# Reading a nanobody interface on a bacterial helix-turn-helix protein

The surface this nanobody covers is made of short helices and the loops beside them, with hydrophobic side chains lying among polar and charged ones. It belongs to a bacterial helix-turn-helix protein, of which the sequence here may be a single domain.

Target: MDKKEKIKQDFGSHLQKLRVSKDLSIRKLASRSNLEYSQVQRIEQGKVNITLSTIHALAEGLEISTAELFTY

Starting nanobody: QVQLQESGGGLVAAGGSLRLSCAASGNLSNLLLMGWYRQAPGKERELVASIETDGTLAYADSVKGRFTISRDNAKNTVYLAMASLKPEDTAVYYCAAILLLPDEDNPGAVKPVPYWGQGTQVTVSS

Predicted starting complex, target first:
Amino acid sequence: MDKKEKIKQDFGSHLQKLRVSKDLSIRKLASRSNLEYSQVQRIEQGKVNITLSTIHALAEGLEISTAELFTY
Amino acid sequence: QVQLQESGGGLVAAGGSLRLSCAASGNLSNLLLMGWYRQAPGKERELVASIETDGTLAYADSVKGRFTISRDNAKNTVYLAMASLKPEDTAVYYCAAILLLPDEDNPGAVKPVPYWGQGTQVTVSS
């Protein structure tokens, strides 16, 4: 696996684990984060890199600190 | 590459104090945050405390009021002052640095990359 693909997949996988552990659908997380459903879906699938603002938005939607996104 | 060196762990009686240090070296120009995480046997790694480059702090609920994270930017070192230690604080404590590396193919996008230290054992006896 390409290093660039692994970085995206590692973050996306971990994001999915966090969302599921909070019993949130993709739609619910997207709504809480002020993101589109397709943005969250593609991030979880490891298809896109993200922005700093999206990192903070996801943390807000999950009701966790930014640092909790990176326990992987 | 970023390298992290933890120190300050050990055995301490309940109610006691310890101060952990983590010295970071290498290229830190894209640093988002540094933090302390811990892992007890049979449990998943969890956040203890973090400090973002902009000064934003976070603490796990279980350590609020007892632990303090601080950073010495001149030395690229973060500290965890741990007071009123409990047996439940027993764990391997890991320092981490989270960098946001530029994505060459998509300007404005970033690649989050966590770097981890080797860990330092903290054991709190009852």
């Amino acid at each position: 696996m390409d290093k660039k693909e692994k970085i995206k997949q590692d973050f996306g996988s971990h994001l999915q684990k966090l969302r599921v552990s909070k019993d949130l659908s993709i739609r619910k997380l997207a709504s809480r984060s002020n993101l589109e459903y397709s943005q969250v879906q593609r991030i979880e699938q490891g298809k896109v890199n993200i922005t700093l603002s999206t990192i903070h938005a996801l943390a807000e939607g999950l009701e966790i600190s930014t640092a909790e996104l990176f326990t992987y | 590459q970023v390298q992290l060196q933890e120190s300050g762990g050990g055995l301490v009686a309940a109610g006691g104090s310890l101060r952990l240090s983590c010295a970071a070296s290498g290229n830190l120009s894209n640093l988002l945050l540094m933090g302390w995480y811990r892992q007890a046997p049979g449990k998943e790694r969890e956040l203890v405390a973090s400090i973002e480059t902009d000064g934003t702090l976070a603490y796990a609920d279980s350590v609020k009021g007892r632990f303090t994270i601080s950073r010495d930017n001149a030395k690229n070192t973060v500290y965890l002052a741990m007071a009123s230690l409990k047996p439940e604080d027993t764990a391997v404590y890991y320092c981490a640095a989270i960098l946001l590396l530029p994505d060459e193919d998509n300007p404005g996008a970033v690649k989050p990359v966590p770097y981890w230290g080797q860990g330092t054992q903290v054991t709190v006896s009852s």

None of these binders was made or assayed, so every structure and binding effect below is a prediction. Numbering runs sequentially along each chain, without an antibody scheme. All substitutions are in the binder, and each design is built from and compared with the reference, the best design up to that point.

## Around the target's C-terminal helix

What does L33E do in CDR1? It is predicted to destabilize the complex severely. The binder's Leu33 rests against the target's Thr66 and Ala67, whereas the glutamate variant has no reliable binding pose. Burying a carboxylate against these small, uncharged residues probably costs hydration without offering a charged partner in return.

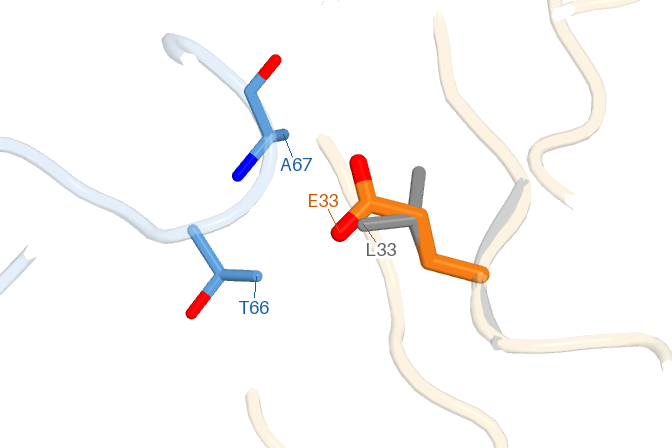
L33E, overlaid on the reference pose near the target's Thr66 and Ala67, with the old side chain gray, the new one orange and target residues blue. The close-ups each come from a single predicted structure, whose polar contacts are dashed; some don't hold up in repeat predictions, and the text doesn't count them.

How does L32S/E52D/D103Y compare? It ranks far worse. In the reference, Leu32 touches the target's Phe70, Glu52 hydrogen-bonds to its His56 and Thr66, and Asp103 hydrogen-bonds to its Asn49. The substitutions remove hydrophobic surface, shorten an acid and replace another with a ring. The model cannot place this variant with confidence, and no single change can be blamed.

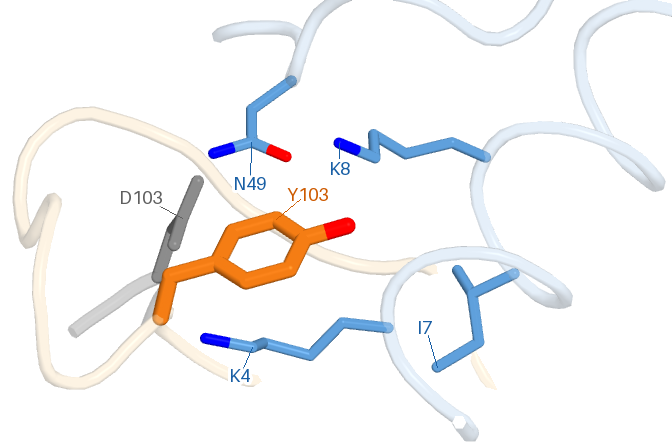
D103Y with the target's Lys4, Ile7, Lys8 and Asn49.

What follows from P112W in CDR3? By the model, this design is much less likely to bind. Pro112 nestles against the target's Phe11 and Phe70, but no dependable pose emerges with tryptophan. The large indole may not fit between those rings, and the loop also loses proline's backbone restraint.

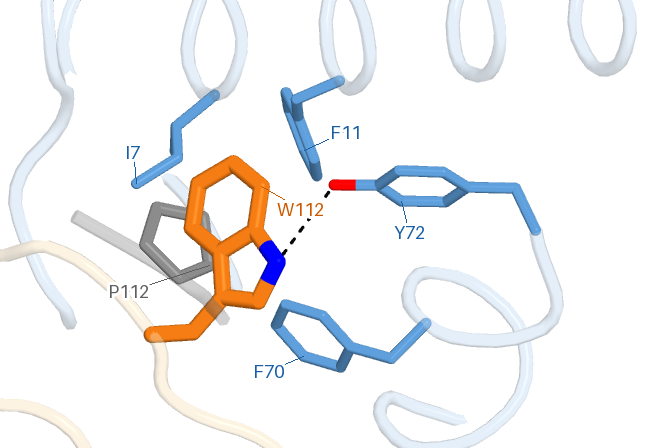
P112W with the target's Ile7, Phe11, Phe70 and Tyr72.

Does A58G in CDR2 make a difference? It is predicted to be harmful. Alanine and glycine both only graze the target's Ser65, so the contacts do not explain the loss. Glycine may leave the binder's backbone too flexible here.

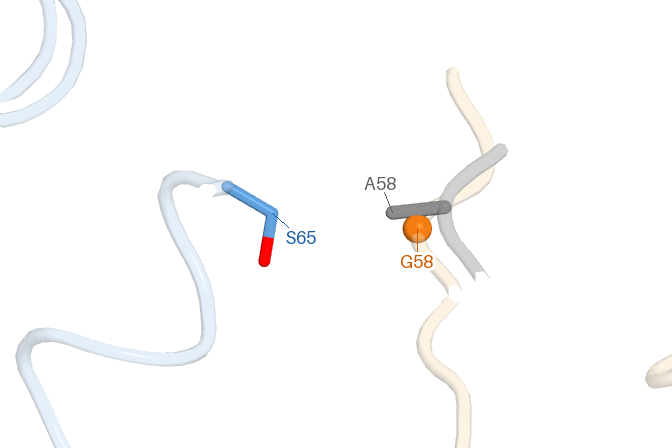
A58G beside the target's Ser65.

Where does E52Y rank? It comes out far behind in the prediction. Glu52 reaches the target's His56 and Thr66 with a carboxylate that can accept hydrogen bonds from both. Tyrosine is bulkier and offers only a hydroxyl, which may be why its complex cannot be modelled convincingly.

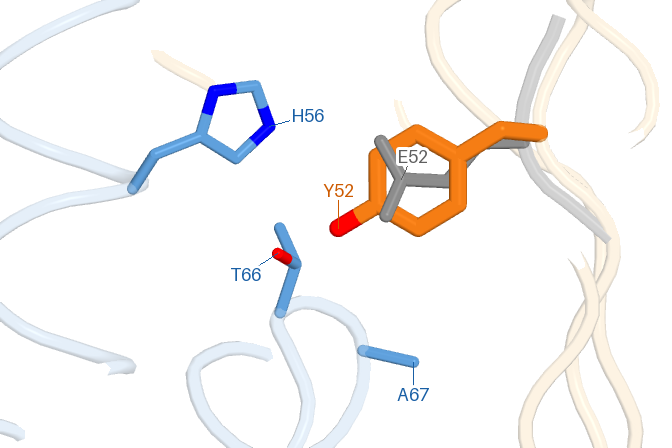
E52Y, overlaid on the reference pose, with the target's His56, Thr66 and Ala67.

## The CDR3 loop and the flanking CDRs

What is the effect of G108P in CDR3? It is predicted to stabilize the complex, and this design becomes the reference. Either residue just brushes the target's Thr51. Elsewhere, the binder's Tyr37 and Asp103 lose packing against the target's Ala67 and Asn49, respectively. Contacts therefore do not account for the gain; proline may instead hold the loop in a shape suited to binding.

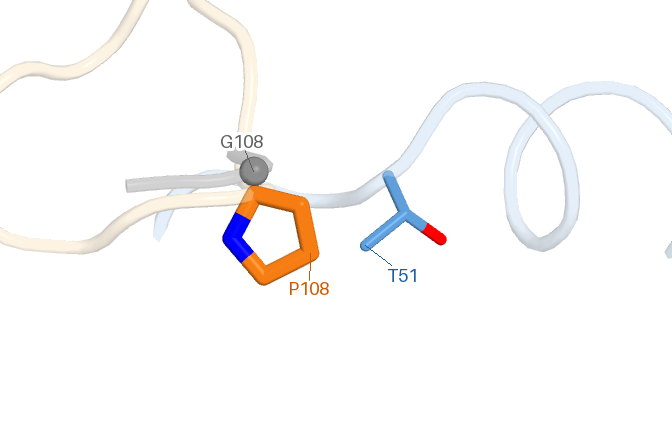
G108P beside the target's Thr51.

And P107E, one position earlier? This design ranks worse. Neither proline nor glutamate keeps a steady contact with the target, so the cause is presumably indirect, perhaps a looser CDR3 or an extra negative charge in an already acidic loop.

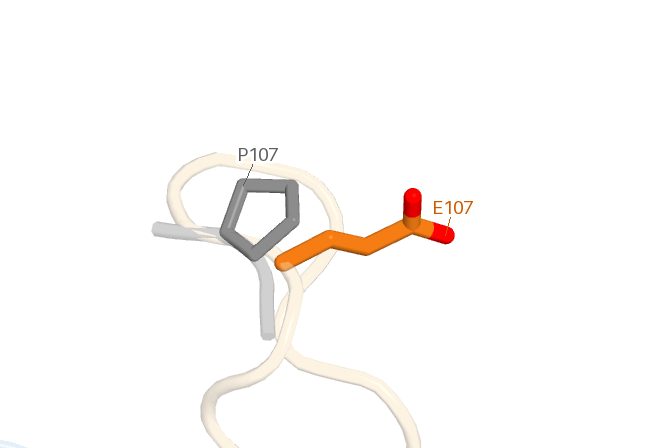
P107E, with no target residue close enough to be drawn.

How does L32F fare in CDR1? It comes out ahead in the prediction and is carried forward with Pro108. Leucine lies against the target's Phe70, while phenylalanine also reaches its Leu52 and Thr66. The broader ring seems to cover this largely hydrophobic patch better. It takes over some territory from other binder residues, since Leu33 lets go of the target's Thr66 and Leu100 of its Leu52.

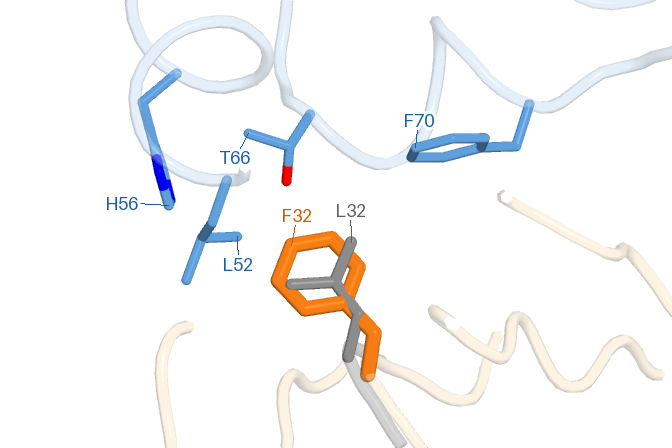
L32F with the target's Leu52, His56, Thr66 and Phe70.

What happens with A109G in CDR3? The prediction is a strongly destabilized complex. Alanine sits against the target's Asn49, whereas glycine only skims its Ile50 and Thr51. The binder's Asp103 gains packing on that asparagine, and Val110 on the isoleucine and threonine, yet the design still falls behind. The lost methyl group or added flexibility may matter in this version of the loop.

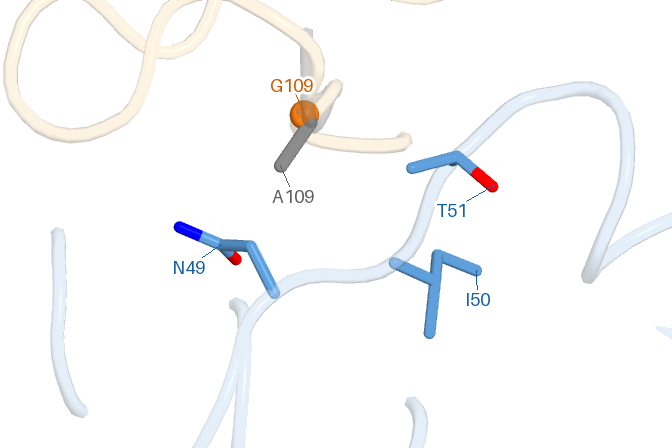
A109G with the target's Asn49, Ile50 and Thr51.

What about A58S in CDR2? It is predicted to be harmless but no help, so alanine stays. Serine has the same faint contact with the target's Ser65. Taken with the glycine result, this suggests that having a small side chain matters more here than its polarity.

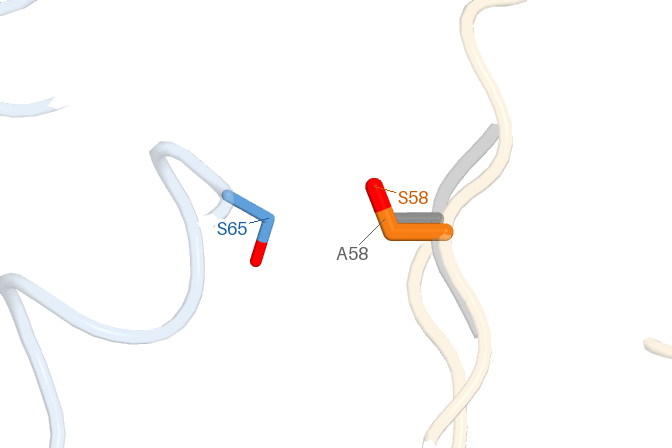
A58S beside the target's Ser65.

## Facing the target's central helix and adjoining loops

How does the model judge L100D/D103S/P112A? It finds the design far less likely to bind. In the reference, Leu100 meets the target's Ile55, Asp103 bonds to its Asn49, and Pro112 fits against its Phe11 and Phe70. The variant has no trustworthy pose. A charge facing isoleucine, a shorter polar group and a smaller contact with the rings could each contribute.

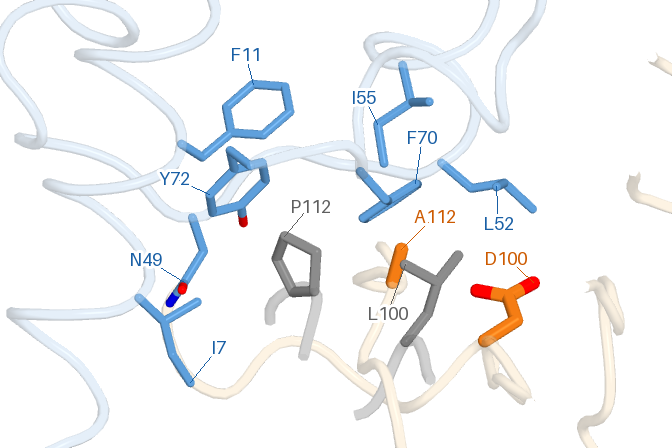
P112A and L100D with the target's Phe11, Leu52, Ile55 and Phe70 among the residues drawn.

What does S50H/L100F/V110L bring? It ranks far below the reference. Ser50 in CDR2 lies just within reach of the target's Ala67, Leu100 contacts its Ile55, and Val110 forms a backbone-to-backbone hydrogen bond with its Ile50. Every replacement is larger, and the variant's placement is uncertain. Crowding is plausible, though its source cannot be isolated.

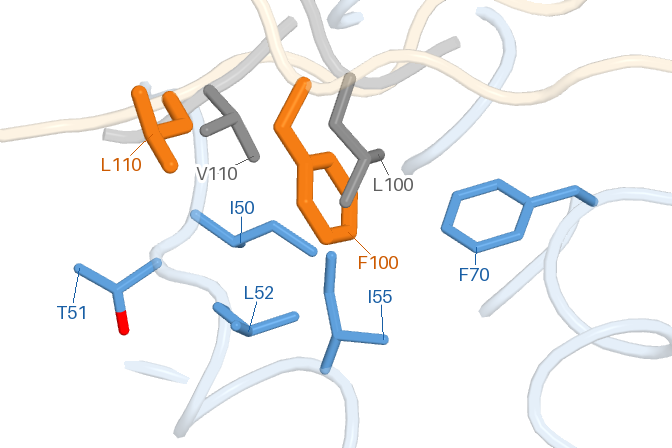
V110L and L100F with the target's Ile50, Thr51, Leu52, Ile55 and Phe70.

What is the outcome of L33T/D103S/P114F? The combination is predicted to be very harmful. The original residues engage the target's Ala67, Asn49 and Tyr72, respectively, and no credible pose remains after the change. Threonine offers less hydrophobic surface, serine less reach, and phenylalanine more bulk without proline's rigidity. Any of these might be responsible.

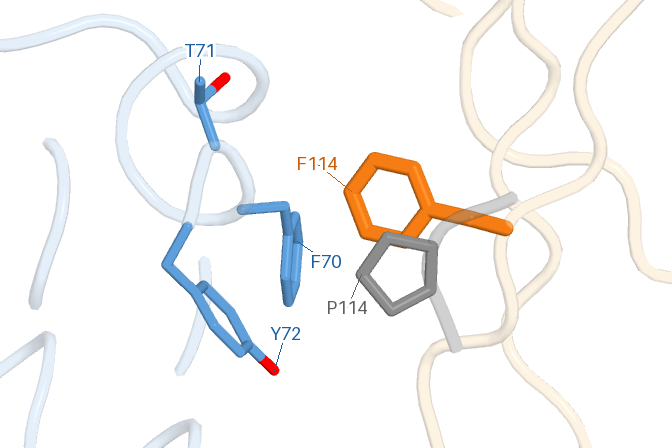
P114F with the target's Phe70, Thr71 and Tyr72.

Does T56R in CDR2 shift the ranking? It comes out about level and is not kept. Threonine has no lasting contact with the target, and arginine only glances off the target's His56. The position probably faces mostly solvent, leaving room for a long, charged side chain but little to gain from it.

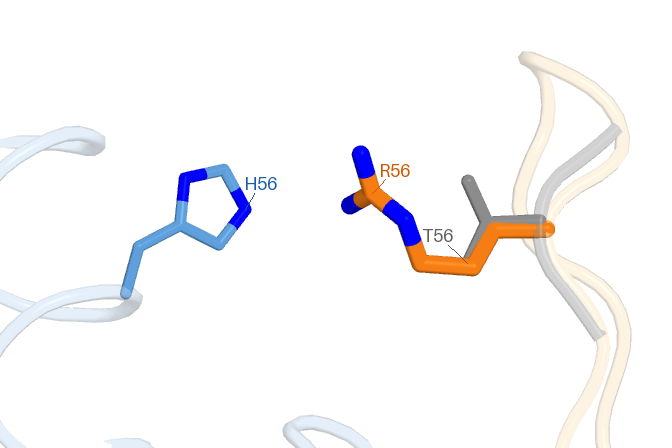
T56R beside the target's His56.

How does S50N/L100V/D103G perform? It falls far behind in the prediction, and its pose is unresolved. Asparagine adds bulk near the target's Ala67, valine may fall short of its Ile55, and glycine cannot supply Asp103's side-chain bond to its Asn49. The individual costs cannot be separated.

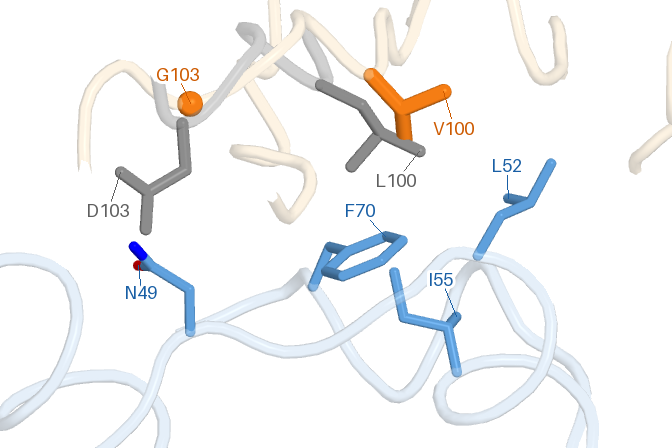
L100V and D103G with the target's Asn49, Leu52, Ile55 and Phe70.

## Across from Phe70 and the target's N-terminal helix

What does F32K do in CDR1? By the model, it makes the design less likely to bind. Lysine gives up the ring's contacts with the target's Leu52, Thr66 and Phe70 and hydrogen-bonds to its His56 instead. The binder's Glu52 also loses its bond to the target's Thr66. The new polar contact appears to be a poor trade for hydrophobic coverage.

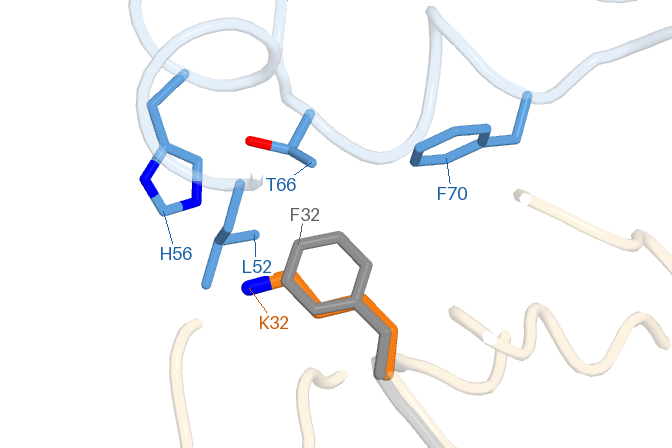
F32K with the target's Leu52, His56, Thr66 and Phe70.

How does P112W behave now that Pro108 and Phe32 are present? It is again predicted to destabilize the complex greatly. Proline's fit against the target's Phe11 and Phe70 gives way to an uncertain pose. The same result in both backgrounds supports the idea that this site needs a compact residue.

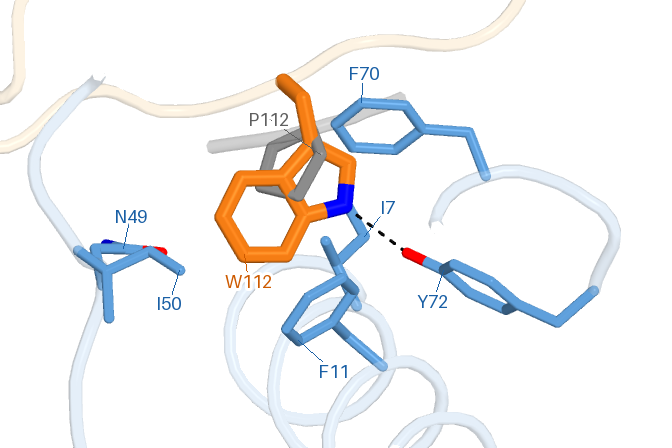
P112W with the target's Ile7, Phe11, Asn49, Ile50, Phe70 and Tyr72.

What comes of T53S/A109G/K111L? The set is predicted to be helpful, and all three substitutions enter the reference. Lys111 touches the target's Ile7, while leucine extends to its Lys4 and Lys8 as well. Leucine can lie along the hydrocarbon stems of those lysines without bringing a like charge near them. Gly109 trades alanine's packing on the target's Asn49 for light contact with residues 49 to 51, and position 53 in CDR2 makes no steady contact either way.

Elsewhere, the binder's Asp103 gains a salt bridge to the target's Lys4 and packing against its Asn49, and Val110 settles against its Ile50. Since A109G alone was strongly unfavorable, its effect is evidently offset or altered by its companions. Leu111 is the likelier contributor, but no design isolates it.

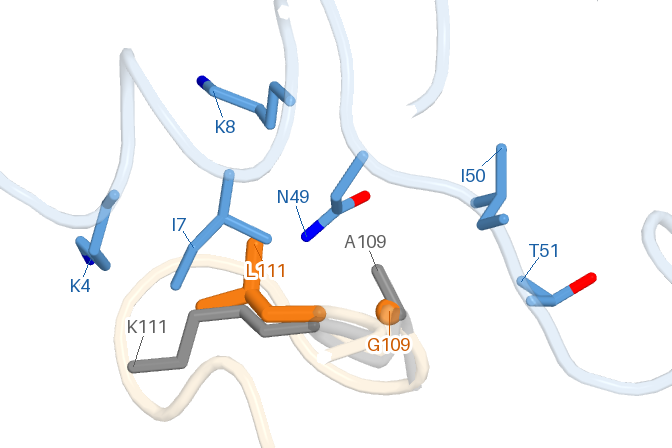
K111L and A109G with the target's Lys4, Ile7, Lys8, Asn49, Ile50 and Thr51.

Where does F32S/E52L/V113W stand? It ranks much worse. Ser32 retains only a slight touch on the target's Phe70, and Leu52 of the binder exchanges glutamate's hydrogen bond to the target's Thr66 for contact with its Ala67. Trp113 adds the target's Lys3 to valine's contact with Ile7, which the binder's Pro112 and Pro114 now also reach. Meanwhile, framework Tyr37 loses its bond to the backbone of the target's Ala67, and Leu47 loses hold of that alanine and Glu68. The binder seems to gain on one helix at greater cost on another, though no one substitution can be singled out.

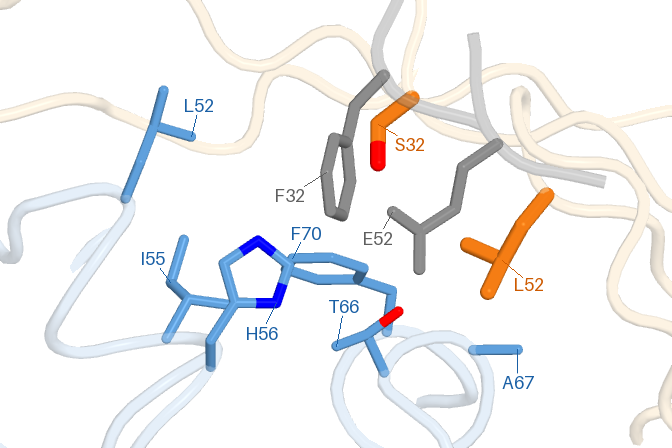
F32S and E52L with the target's Leu52, Ile55, His56, Thr66, Ala67 and Phe70.

## The interface as a whole

The best design carries L32F/T53S/G108P/A109G/K111L. It ranks far better than the starting nanobody, and its interface is predicted with confidence.

Final nanobody: QVQLQESGGGLVAAGGSLRLSCAASGNLSNLFLMGWYRQAPGKERELVASIESDGTLAYADSVKGRFTISRDNAKNTVYLAMASLKPEDTAVYYCAAILLLPDEDNPPGVLPVPYWGQGTQVTVSS

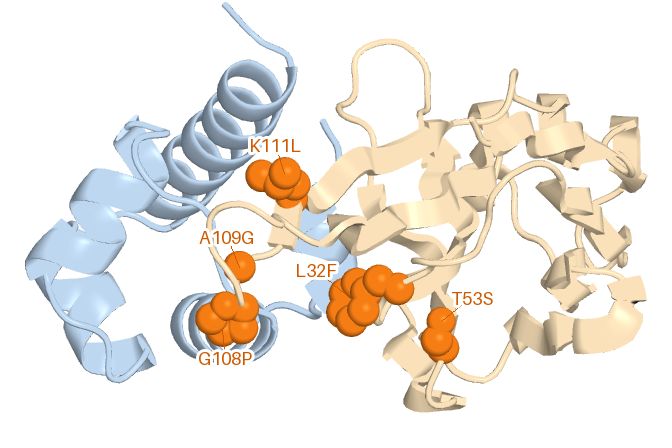
The whole final complex, with the target pale blue, the binder pale orange and side chains that differ from the start as orange spheres.

The predictions favor hydrophobic coverage centered on the target's Phe70. On the binder, that means an aromatic ring at 32, a nonpolar residue such as leucine at 33 and a compact proline at 112, supported by Ile98 and by Leu100 against the target's Ile55. Leu111 and Val113 cover the target's N-terminal helix, although the evidence for Leu111 comes from a combination. Prolines at 107 and 108 are favored, probably for loop shape.

The modelled polar anchors are Glu52 to the target's Thr66, the Val110 backbone to its Ile50, Asp103 to its Asn49, and both Asp103 and Asp105 to its Lys4. In the framework, Tyr37 and Leu47 hold the target's Ala67, and Glu44 pairs with its Lys17. Of these positions, only 52 was varied alone.

The predictions argue against lysine at 32, glutamate at 33 or 107, tyrosine at 52, tryptophan at 112 and glycine at 58. They support glycine at 109 only in the company of Ser53 and Leu111.